# Mutating a minibinder against a Butyribacter intestini DNA-packaging protein

The target was a DNA-packaging protein from Butyribacter intestini.

Target sequence: MAEITSKHRILCGLDSNDTSEDDVLSVYLKKAQNKVVKARYPFGCTDIQREETLDSYSENVDGLLVHYYNKIGADNETAHSDSGTSRTYMKDSDFLDDIVPVADVVL

Starting binder: SNYRYLNITMKPENFDIDSLIRDIENLGAKVELDGDNMTVIMDEDFEMSAFETIRAVFALHKKHLKKPGTKVHMEFHPQ

Backbone model:
Amino acid sequence: MAEITSKHRILCGLDSNDTSEDDVLSVYLKKAQNKVVKARYPFGCTDIQREETLDSYSENVDGLLVHYYNKIGADNETAHSDSGTSRTYMKDSDFLDDIVPVADVVL
Amino acid sequence: SNYRYLNITMKPENFDIDSLIRDIENLGAKVELDGDNMTVIMDEDFEMSAFETIRAVFALHKKHLKKPGTKVHMEFHPQ
């Protein structure tokens, strides 16, 4: 289970003690973690490899979390009032590009 | 460079290595083997996706395996 900390809240622009969005943040943190792990181990990994990856690529996870959180707000407003489309939208891949995929297998 | 690589670490003596290399080359890739390090090179004309290629290469390692319990480490370099 992904646990939301004060760091996650601050990164997303919330007060460090404001737990009102923790359920939403937890969903996006889990999604971000799974994307980073999948980028590193597209063919599966052990629990140990997963934890090592999340520790080594914590900045990638944090960036994706913020990206997902900000994207919901923007998508909701964009559908209603989007007249200024000069913004450059980030893709998931922009947060994953520096991750070299690996497979470790015992045959 | 604008082509993709698969870097594989494995003990060649644990495989029918000549058959393994030949079957990988029949996929349309180039293979370089230096000791325990194999490089599979996929140029711009290589038509299989990265995922299809990695699956096929793992299947070929299983097919030509001589010694069960052999470790294989593989790194995919998309560019």

Nothing here was measured: the structures and the effects on binding are all computed predictions.

1. With Leu65Lys + Lys71Met + Met74Glu + Phe76Asn in the binder, the complex was predicted to form less readily, and the starting design remained the running best. Originally, Leu65 rested against target Leu107, Lys71 grazed target Val105 and Val106, and the backbones of Met74 and Phe76, in strand 4, hydrogen-bonded to target Ala103 and Pro101. The variant could not be placed reliably. Added polarity along the pairing strand may have been responsible.

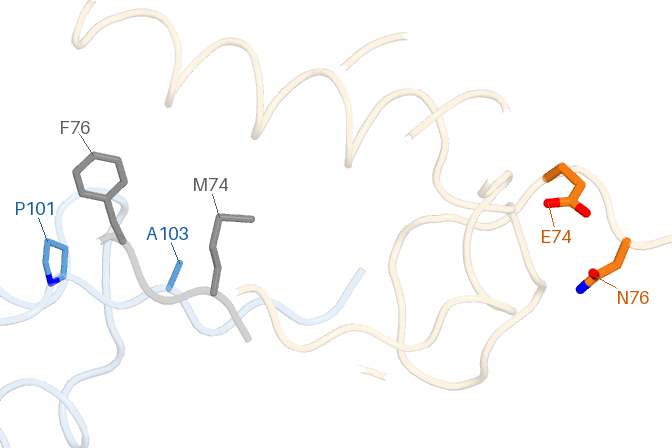
Met74Glu + Phe76Asn overlaid on the earlier pose near target Pro101 and Ala103, with old side chains gray, new ones orange and target residues blue. Only one of the repeated predictions is pictured each time, with dashes for its possible hydrogen bonds; the text counts only contacts that most of the models share.

2. For Phe58Tyr + Lys62Gly + Leu65Ala + Glu75Ile, what we saw was looser predicted binding, so the variant was dropped. Phe58 had contacted target Val105, Lys62 and Leu65 had met target Leu107, and Glu75 had touched target Val102. No dependable arrangement emerged, though shrinking the side chains at 62 and 65 plausibly removed support around the target's last residue.

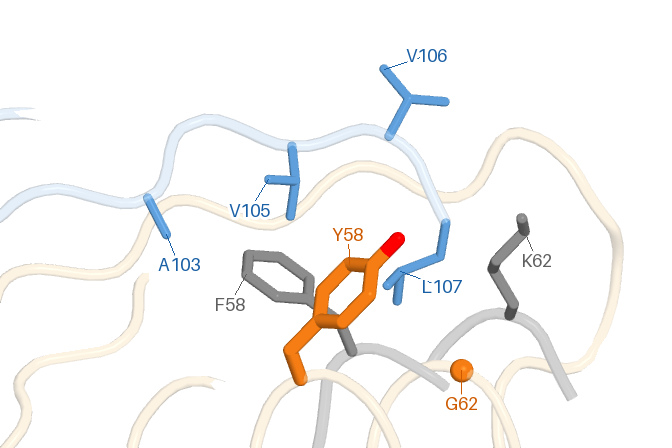
Phe58Tyr + Lys62Gly with target Ala103, Val105, Val106 and Leu107.

3. When Lys71Leu was introduced, the computed verdict for binding was improvement, making this the running best. Leucine only brushed target Val105 and Val106 from strand 4, as lysine had, and binder Lys62 lost contact with target Leu107. An uncharged side chain might suit those valines, but the contacts do not explain the gain.

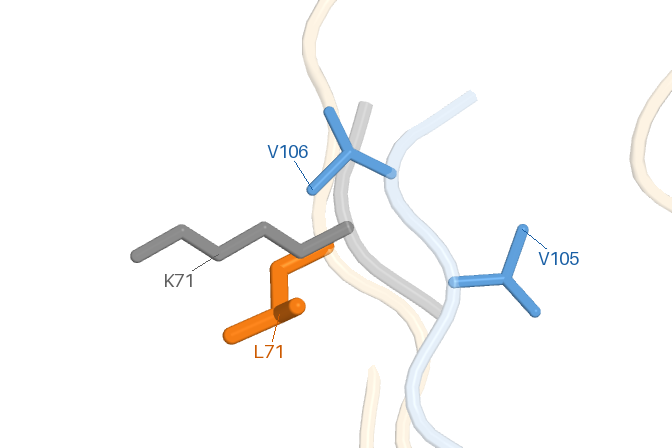
Lys71Leu beside target Val105 and Val106.

4. After Phe76Asn, the complex was expected to form about as readily, and the mutation was not kept. Phenylalanine's packing and backbone hydrogen bond with target Pro101 gave way to contact with target Val100. Meanwhile, binder Phe51 reached target Ala39, and binder Ile54 reached target Pro101 and Val102, perhaps offsetting the loss.

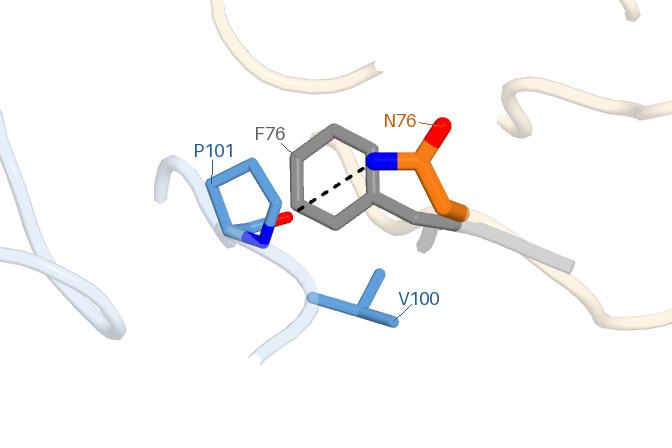
Phe76Asn near target Val100 and Pro101, with the old binder overlaid on the new pose.

5. Pro68Ile + Met74Lys gave much looser predicted binding and was discarded. Loop residue Pro68 had only skimmed target Leu107, whereas Met74 had paired its backbone with target Ala103. The variant's placement was uncertain. A charge at 74, which the first variant also had, may be poorly tolerated beside this nonpolar stretch, although losing the loop proline could also have mattered.

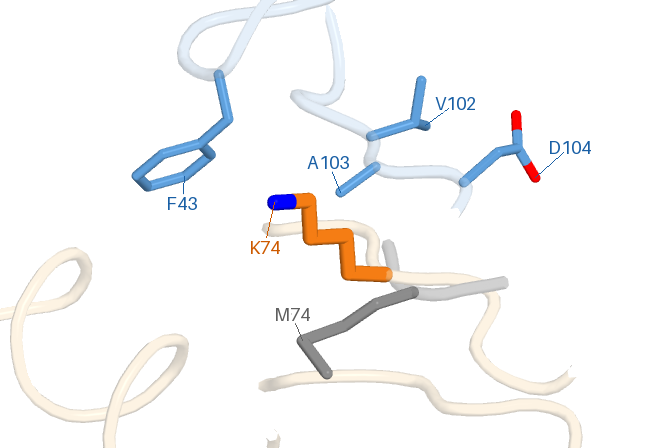
Met74Lys overlaid on the earlier pose, with target Phe43, Val102, Ala103 and Asp104.

6. For His73Trp + Phe76Ile, the predicted verdict was impaired binding, and the running best stood. His73 had lain against target Val102 and hydrogen-bonded to target Asp104, while Phe76 had engaged target Pro101. Bulky tryptophan may have fitted badly along the strand, but without a trustworthy structure the cause stayed open.

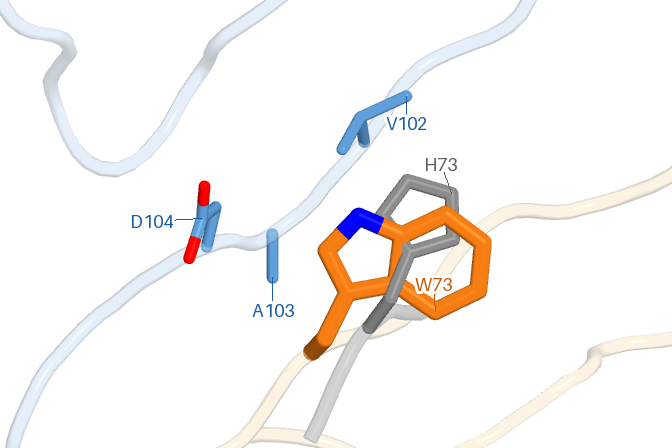
His73Trp with target Val102, Ala103 and Asp104.

7. With Phe58Tyr alone, the complex was predicted to form more readily, and this became the running best. In helix 2, phenylalanine had contacted target Ala103 and Val105; tyrosine spanned target Phe43, Val105 and Leu107. Binder Ala50 gained target Pro101, and binder Ile54 gained target Pro101 and Val102, although binder His73 and Glu75 let go of target Asp104 and Val102, respectively. The longer aromatic side chain seemingly helped seat the helix, a benefit hidden among the second variant's other mutations.

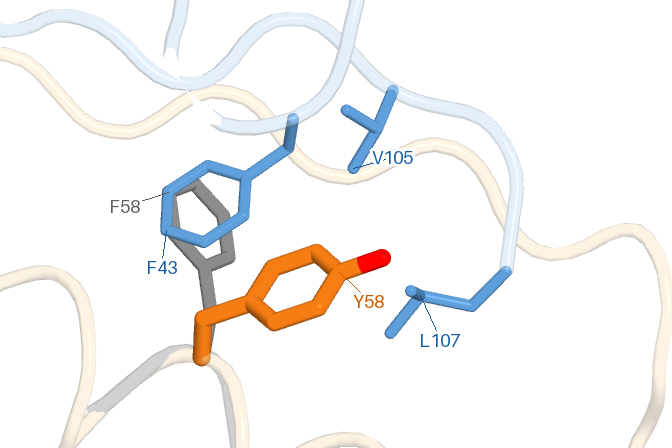
Phe58Tyr with target Phe43, Val105 and Leu107, the old binder overlaid on the new pose.

8. On introducing Ile54Asp, we saw far looser modelled binding, so isoleucine stayed. From helix 2, it had nestled against target Phe43, Pro101 and Val102, of which aspartate kept only Phe43. Binder Ala50, Phe51 and Arg55 also lost contacts, though binder His73 regained its hydrogen bond to target Asp104. A carboxylate is costly to strip of water, and this hydrophobic patch probably offered little in return.

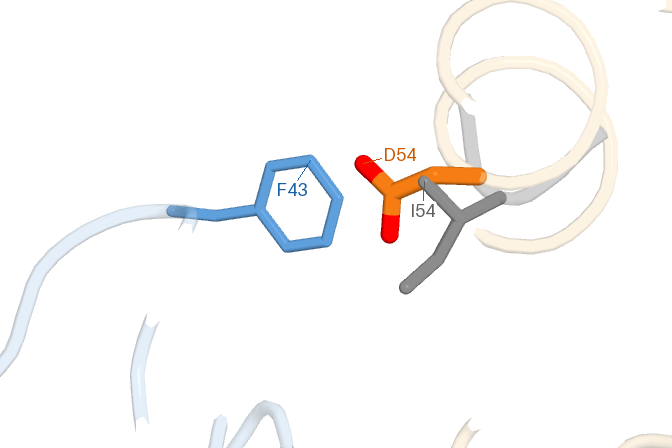
Ile54Asp beside target Phe43, with the old binder overlaid on the new pose.

9. The computed verdict on Phe15Leu + Ala50Tyr + Arg55Phe + Leu71Arg was improved binding, and all four were carried forward. Tyr50 covered target Val100 as well as Pro101, and Phe55 covered target Pro42 as well as Phe43. Loop position 15 gave up target Leu107, while position 71 traded packing against target Val106 for glancing contact with target Asp104 through Val106. Aromatic rings sit well against prolines, which may explain the gain, but no mutation was isolated here.

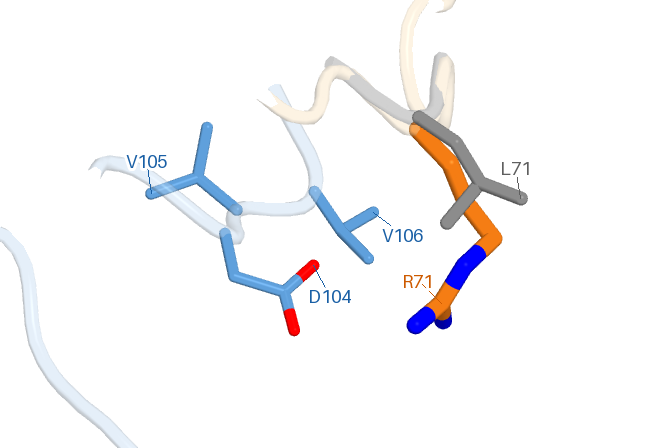
Leu71Arg with target Asp104, Val105 and Val106.

10. After His61Val, the complex was expected to form far less readily, and histidine was retained. This helix 2 residue had made only marginal contact with target Leu107, and the variant had no reliable placement, so the contacts leave the large drop unexplained. Valine, a relatively poor helix former, might have disturbed the binder's own structure.

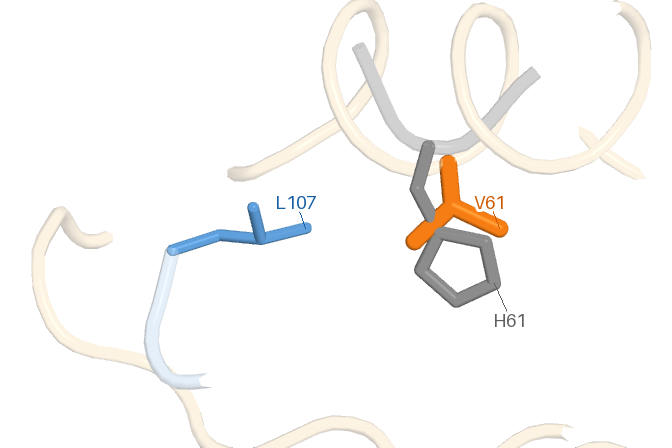
His61Val near target Leu107.

11. Phe51Asn + Thr53Val brought tighter predicted binding and became the running best. Phe51 had leaned on target Ala39 and Pro101, whereas asparagine hardly reached Pro101. Position 53, also in helix 2, had no lasting target contact before or after. The contacts do not account for the improvement, and either mutation could have supplied it.

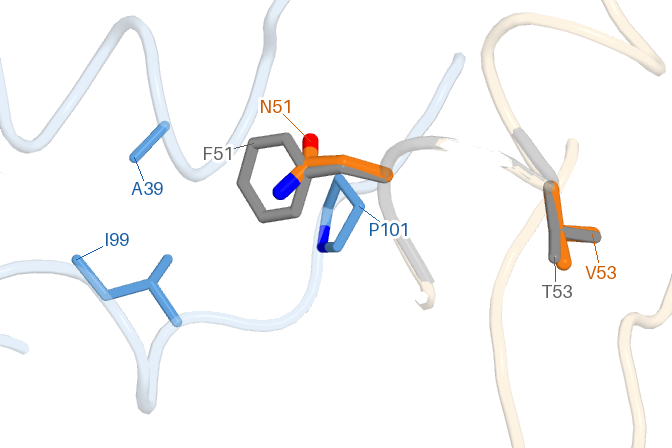
Phe51Asn + Thr53Val with target Ala39, Ile99 and Pro101.

12. When Tyr50Arg + Arg71Lys was introduced, the predicted verdict for binding was severe impairment, and neither was kept. Arg50 still met target Pro101 and hydrogen-bonded to the backbone of target Ile99, but lost target Val100. Lys71 lacked the salt bridge that Arg71 made with target Asp104 in the running best. Binder Ile54 and Phe55 lost some packing too, suggesting that new hydrogen bonds here and along strand 4 could not replace the helix's nonpolar fit.

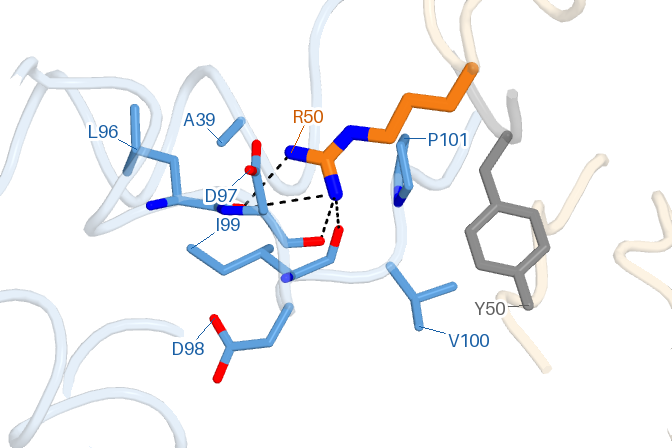
Tyr50Arg with target Ala39 and the stretch from Leu96 to Pro101.

13. With Phe55Leu, the complex was predicted to form less readily, so phenylalanine stayed. Leucine preserved the contact with target Phe43 but lost target Pro42. Being hydrophobic was apparently not enough at this helix position, where a broad ring could cover both neighbours.

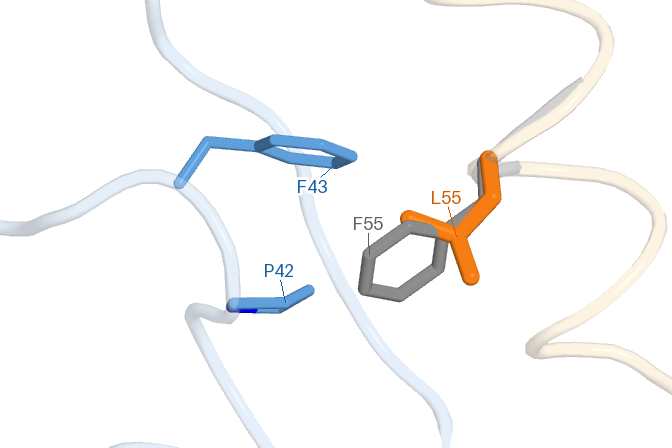
Phe55Leu beside target Pro42 and Phe43.

14. For Asn51Ile + Phe55Ser + Thr70Ile + His73Glu, what we saw was much looser computed binding, and the variant was set aside. Ile51 picked up target Pro42, and Ile70 preserved the backbone hydrogen bond to target Leu107. However, Ser55 lost target Pro42 and scarcely reached target Phe43, Glu73 put a negative charge near target Asp104, and binder Ile54 lost target Ala103. Lost packing and charge repulsion were both plausible causes.

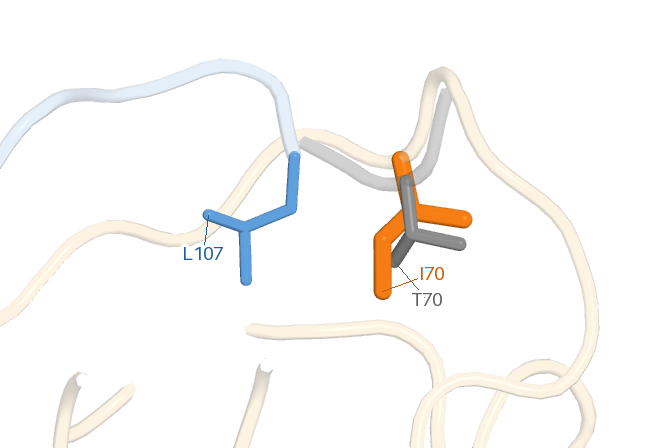
Thr70Ile beside target Leu107.

15. The modelled verdict on Pro68Tyr + Arg71Phe + His73Arg + Phe76Met was greatly impaired binding, leaving the running best unchanged. Tyr68, like proline, only grazed target Leu107. Phe71 rested against target Asp104 while Arg73 took over the salt bridge. Met76 kept target Val100, now also touched by binder Pro78, but lost target Pro101, and binder Ile54 lost target Ala103. The relocated salt bridge seemingly could not compensate for the other changes.

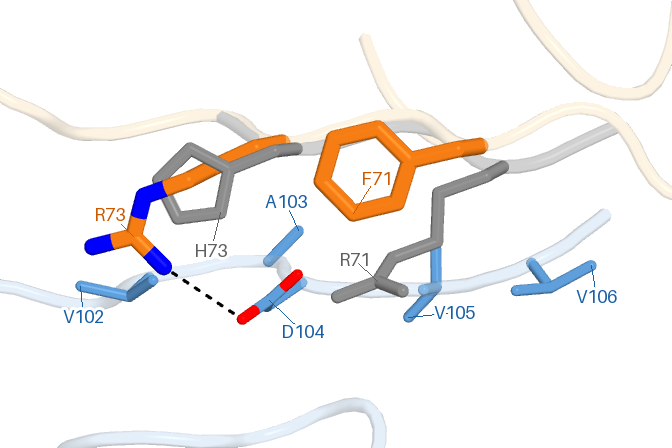
His73Arg + Arg71Phe with target residues Val102 through Val106.

16. After Arg71Pro, the complex was expected to form about as readily, and arginine remained. The salt bridge to target Asp104 disappeared, leaving proline in faint contact with target Val105 and Val106. That bridge therefore probably contributed little, which points toward Tyr50Arg in the twelfth variant without clearing the lysine.

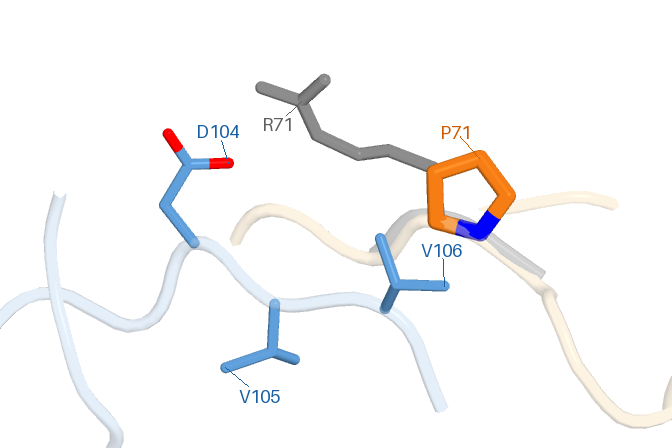
Arg71Pro with target Asp104, Val105 and Val106.

17. With Thr70Phe, predicted binding held roughly steady, and the mutation was not adopted. The hydrogen bond from this strand 4 position to target Leu107 survived, although binder Lys62 lost its contact with that leucine. Because the bond joins backbone atoms, it could presumably tolerate very different side chains, as it had with isoleucine.

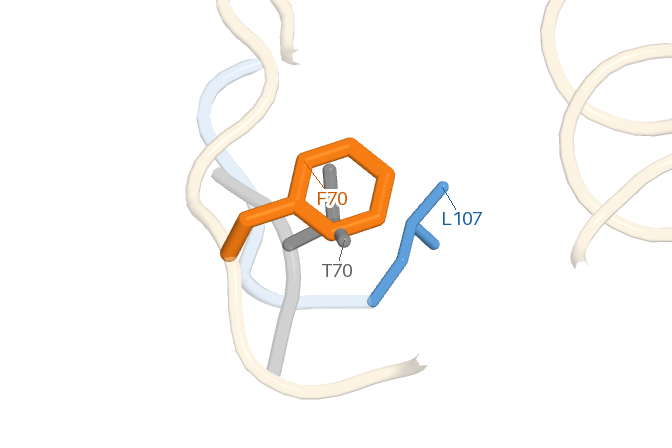
Thr70Phe beside target Leu107.

18. When Ile54Pro was introduced, the computed verdict for binding was a large impairment, and isoleucine stayed. It had contacted target Phe43, Pro101, Val102 and Ala103, while proline merely brushed Phe43. Binder Tyr50 and Phe76 lost target Val100 and binder Lys62 lost target Leu107, though Phe76 regained its backbone bond to target Pro101. Proline likely both removed a hydrophobic anchor and distorted helix 2.

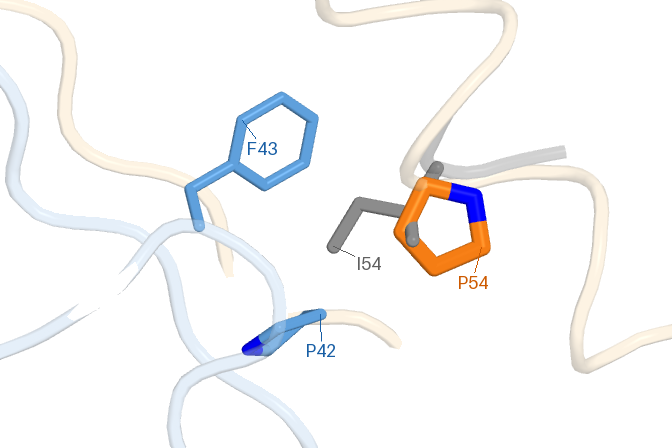
Ile54Pro near target Pro42 and Phe43, with the old binder overlaid on the new pose.

19. With Asn51Ser + Ile54Val + Tyr58Gln + Phe76Leu, the complex was predicted to form far less readily, and the variant was dropped. Val54 retained only target Phe43 and Gln58 only target Val105, while binder Tyr50 lost target Val100 and Pro101, and binder Phe55 lost target Pro42. Ser51 and Leu76 reached target Phe43, and Leu76 added target Val102 and a backbone bond to target Pro101. Gains mostly along the strand apparently failed to offset losses along the helix.

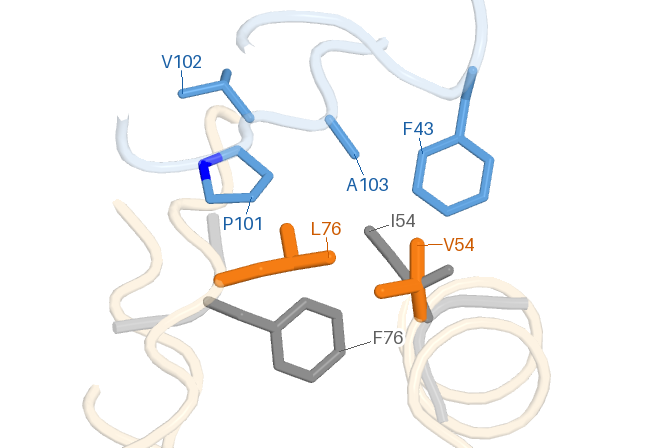
Phe76Leu + Ile54Val with target Phe43, Pro101, Val102 and Ala103, the old binder overlaid on the new pose.

The overall best was the eleventh variant, which had a confidently modelled interface and was predicted to bind far better than the start. It carried Phe15Leu + Ala50Tyr + Phe51Asn + Thr53Val + Arg55Phe + Phe58Tyr + Lys71Arg.

Final binder: SNYRYLNITMKPENLDIDSLIRDIENLGAKVELDGDNMTVIMDEDFEMSYNEVIFAVYALHKKHLKKPGTRVHMEFHPQ

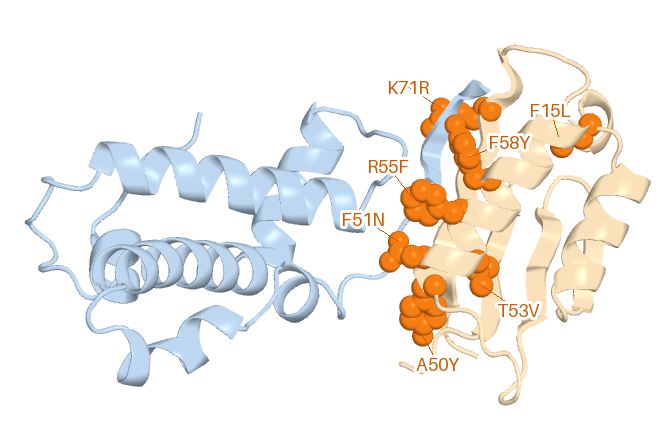
The whole final complex, with the target pale blue, the binder pale orange and side chains that differ from the start as orange spheres.

The predictions favor a binder that pairs a strand with the target's C-terminal strand and lays a helix over the adjoining nonpolar surface. In strand 4, the backbones of binder Gly69 and Thr70 bonded to target Leu107, Val72 to target Val105, and Met74 to target Ala103. Binder Lys62, Leu65 and Val72 also gathered around target Leu107. Side chains at binder positions 70, 71 and 76 looked more negotiable, each accepting a very different residue with little predicted change.

On helix 2, the predictions favor isoleucine at 54, against target Phe43 and Pro101 through Ala103, with aromatic rings around it. Tyrosine did better than phenylalanine at 58, reaching target Phe43, Val105 and Leu107, and phenylalanine did better than leucine at 55, covering target Pro42 and Phe43. Tyrosine at 50, over target Val100 and Pro101, was supported only by combined mutations.

They argue against aspartate or proline at binder position 54, a smaller side chain at 55, and valine in place of His61, however peripheral that residue looks. More tentatively, since these changes came in groups, they disfavor a charge at 50 or 74, trimming 62 and 65, and an acidic side chain next to target Asp104.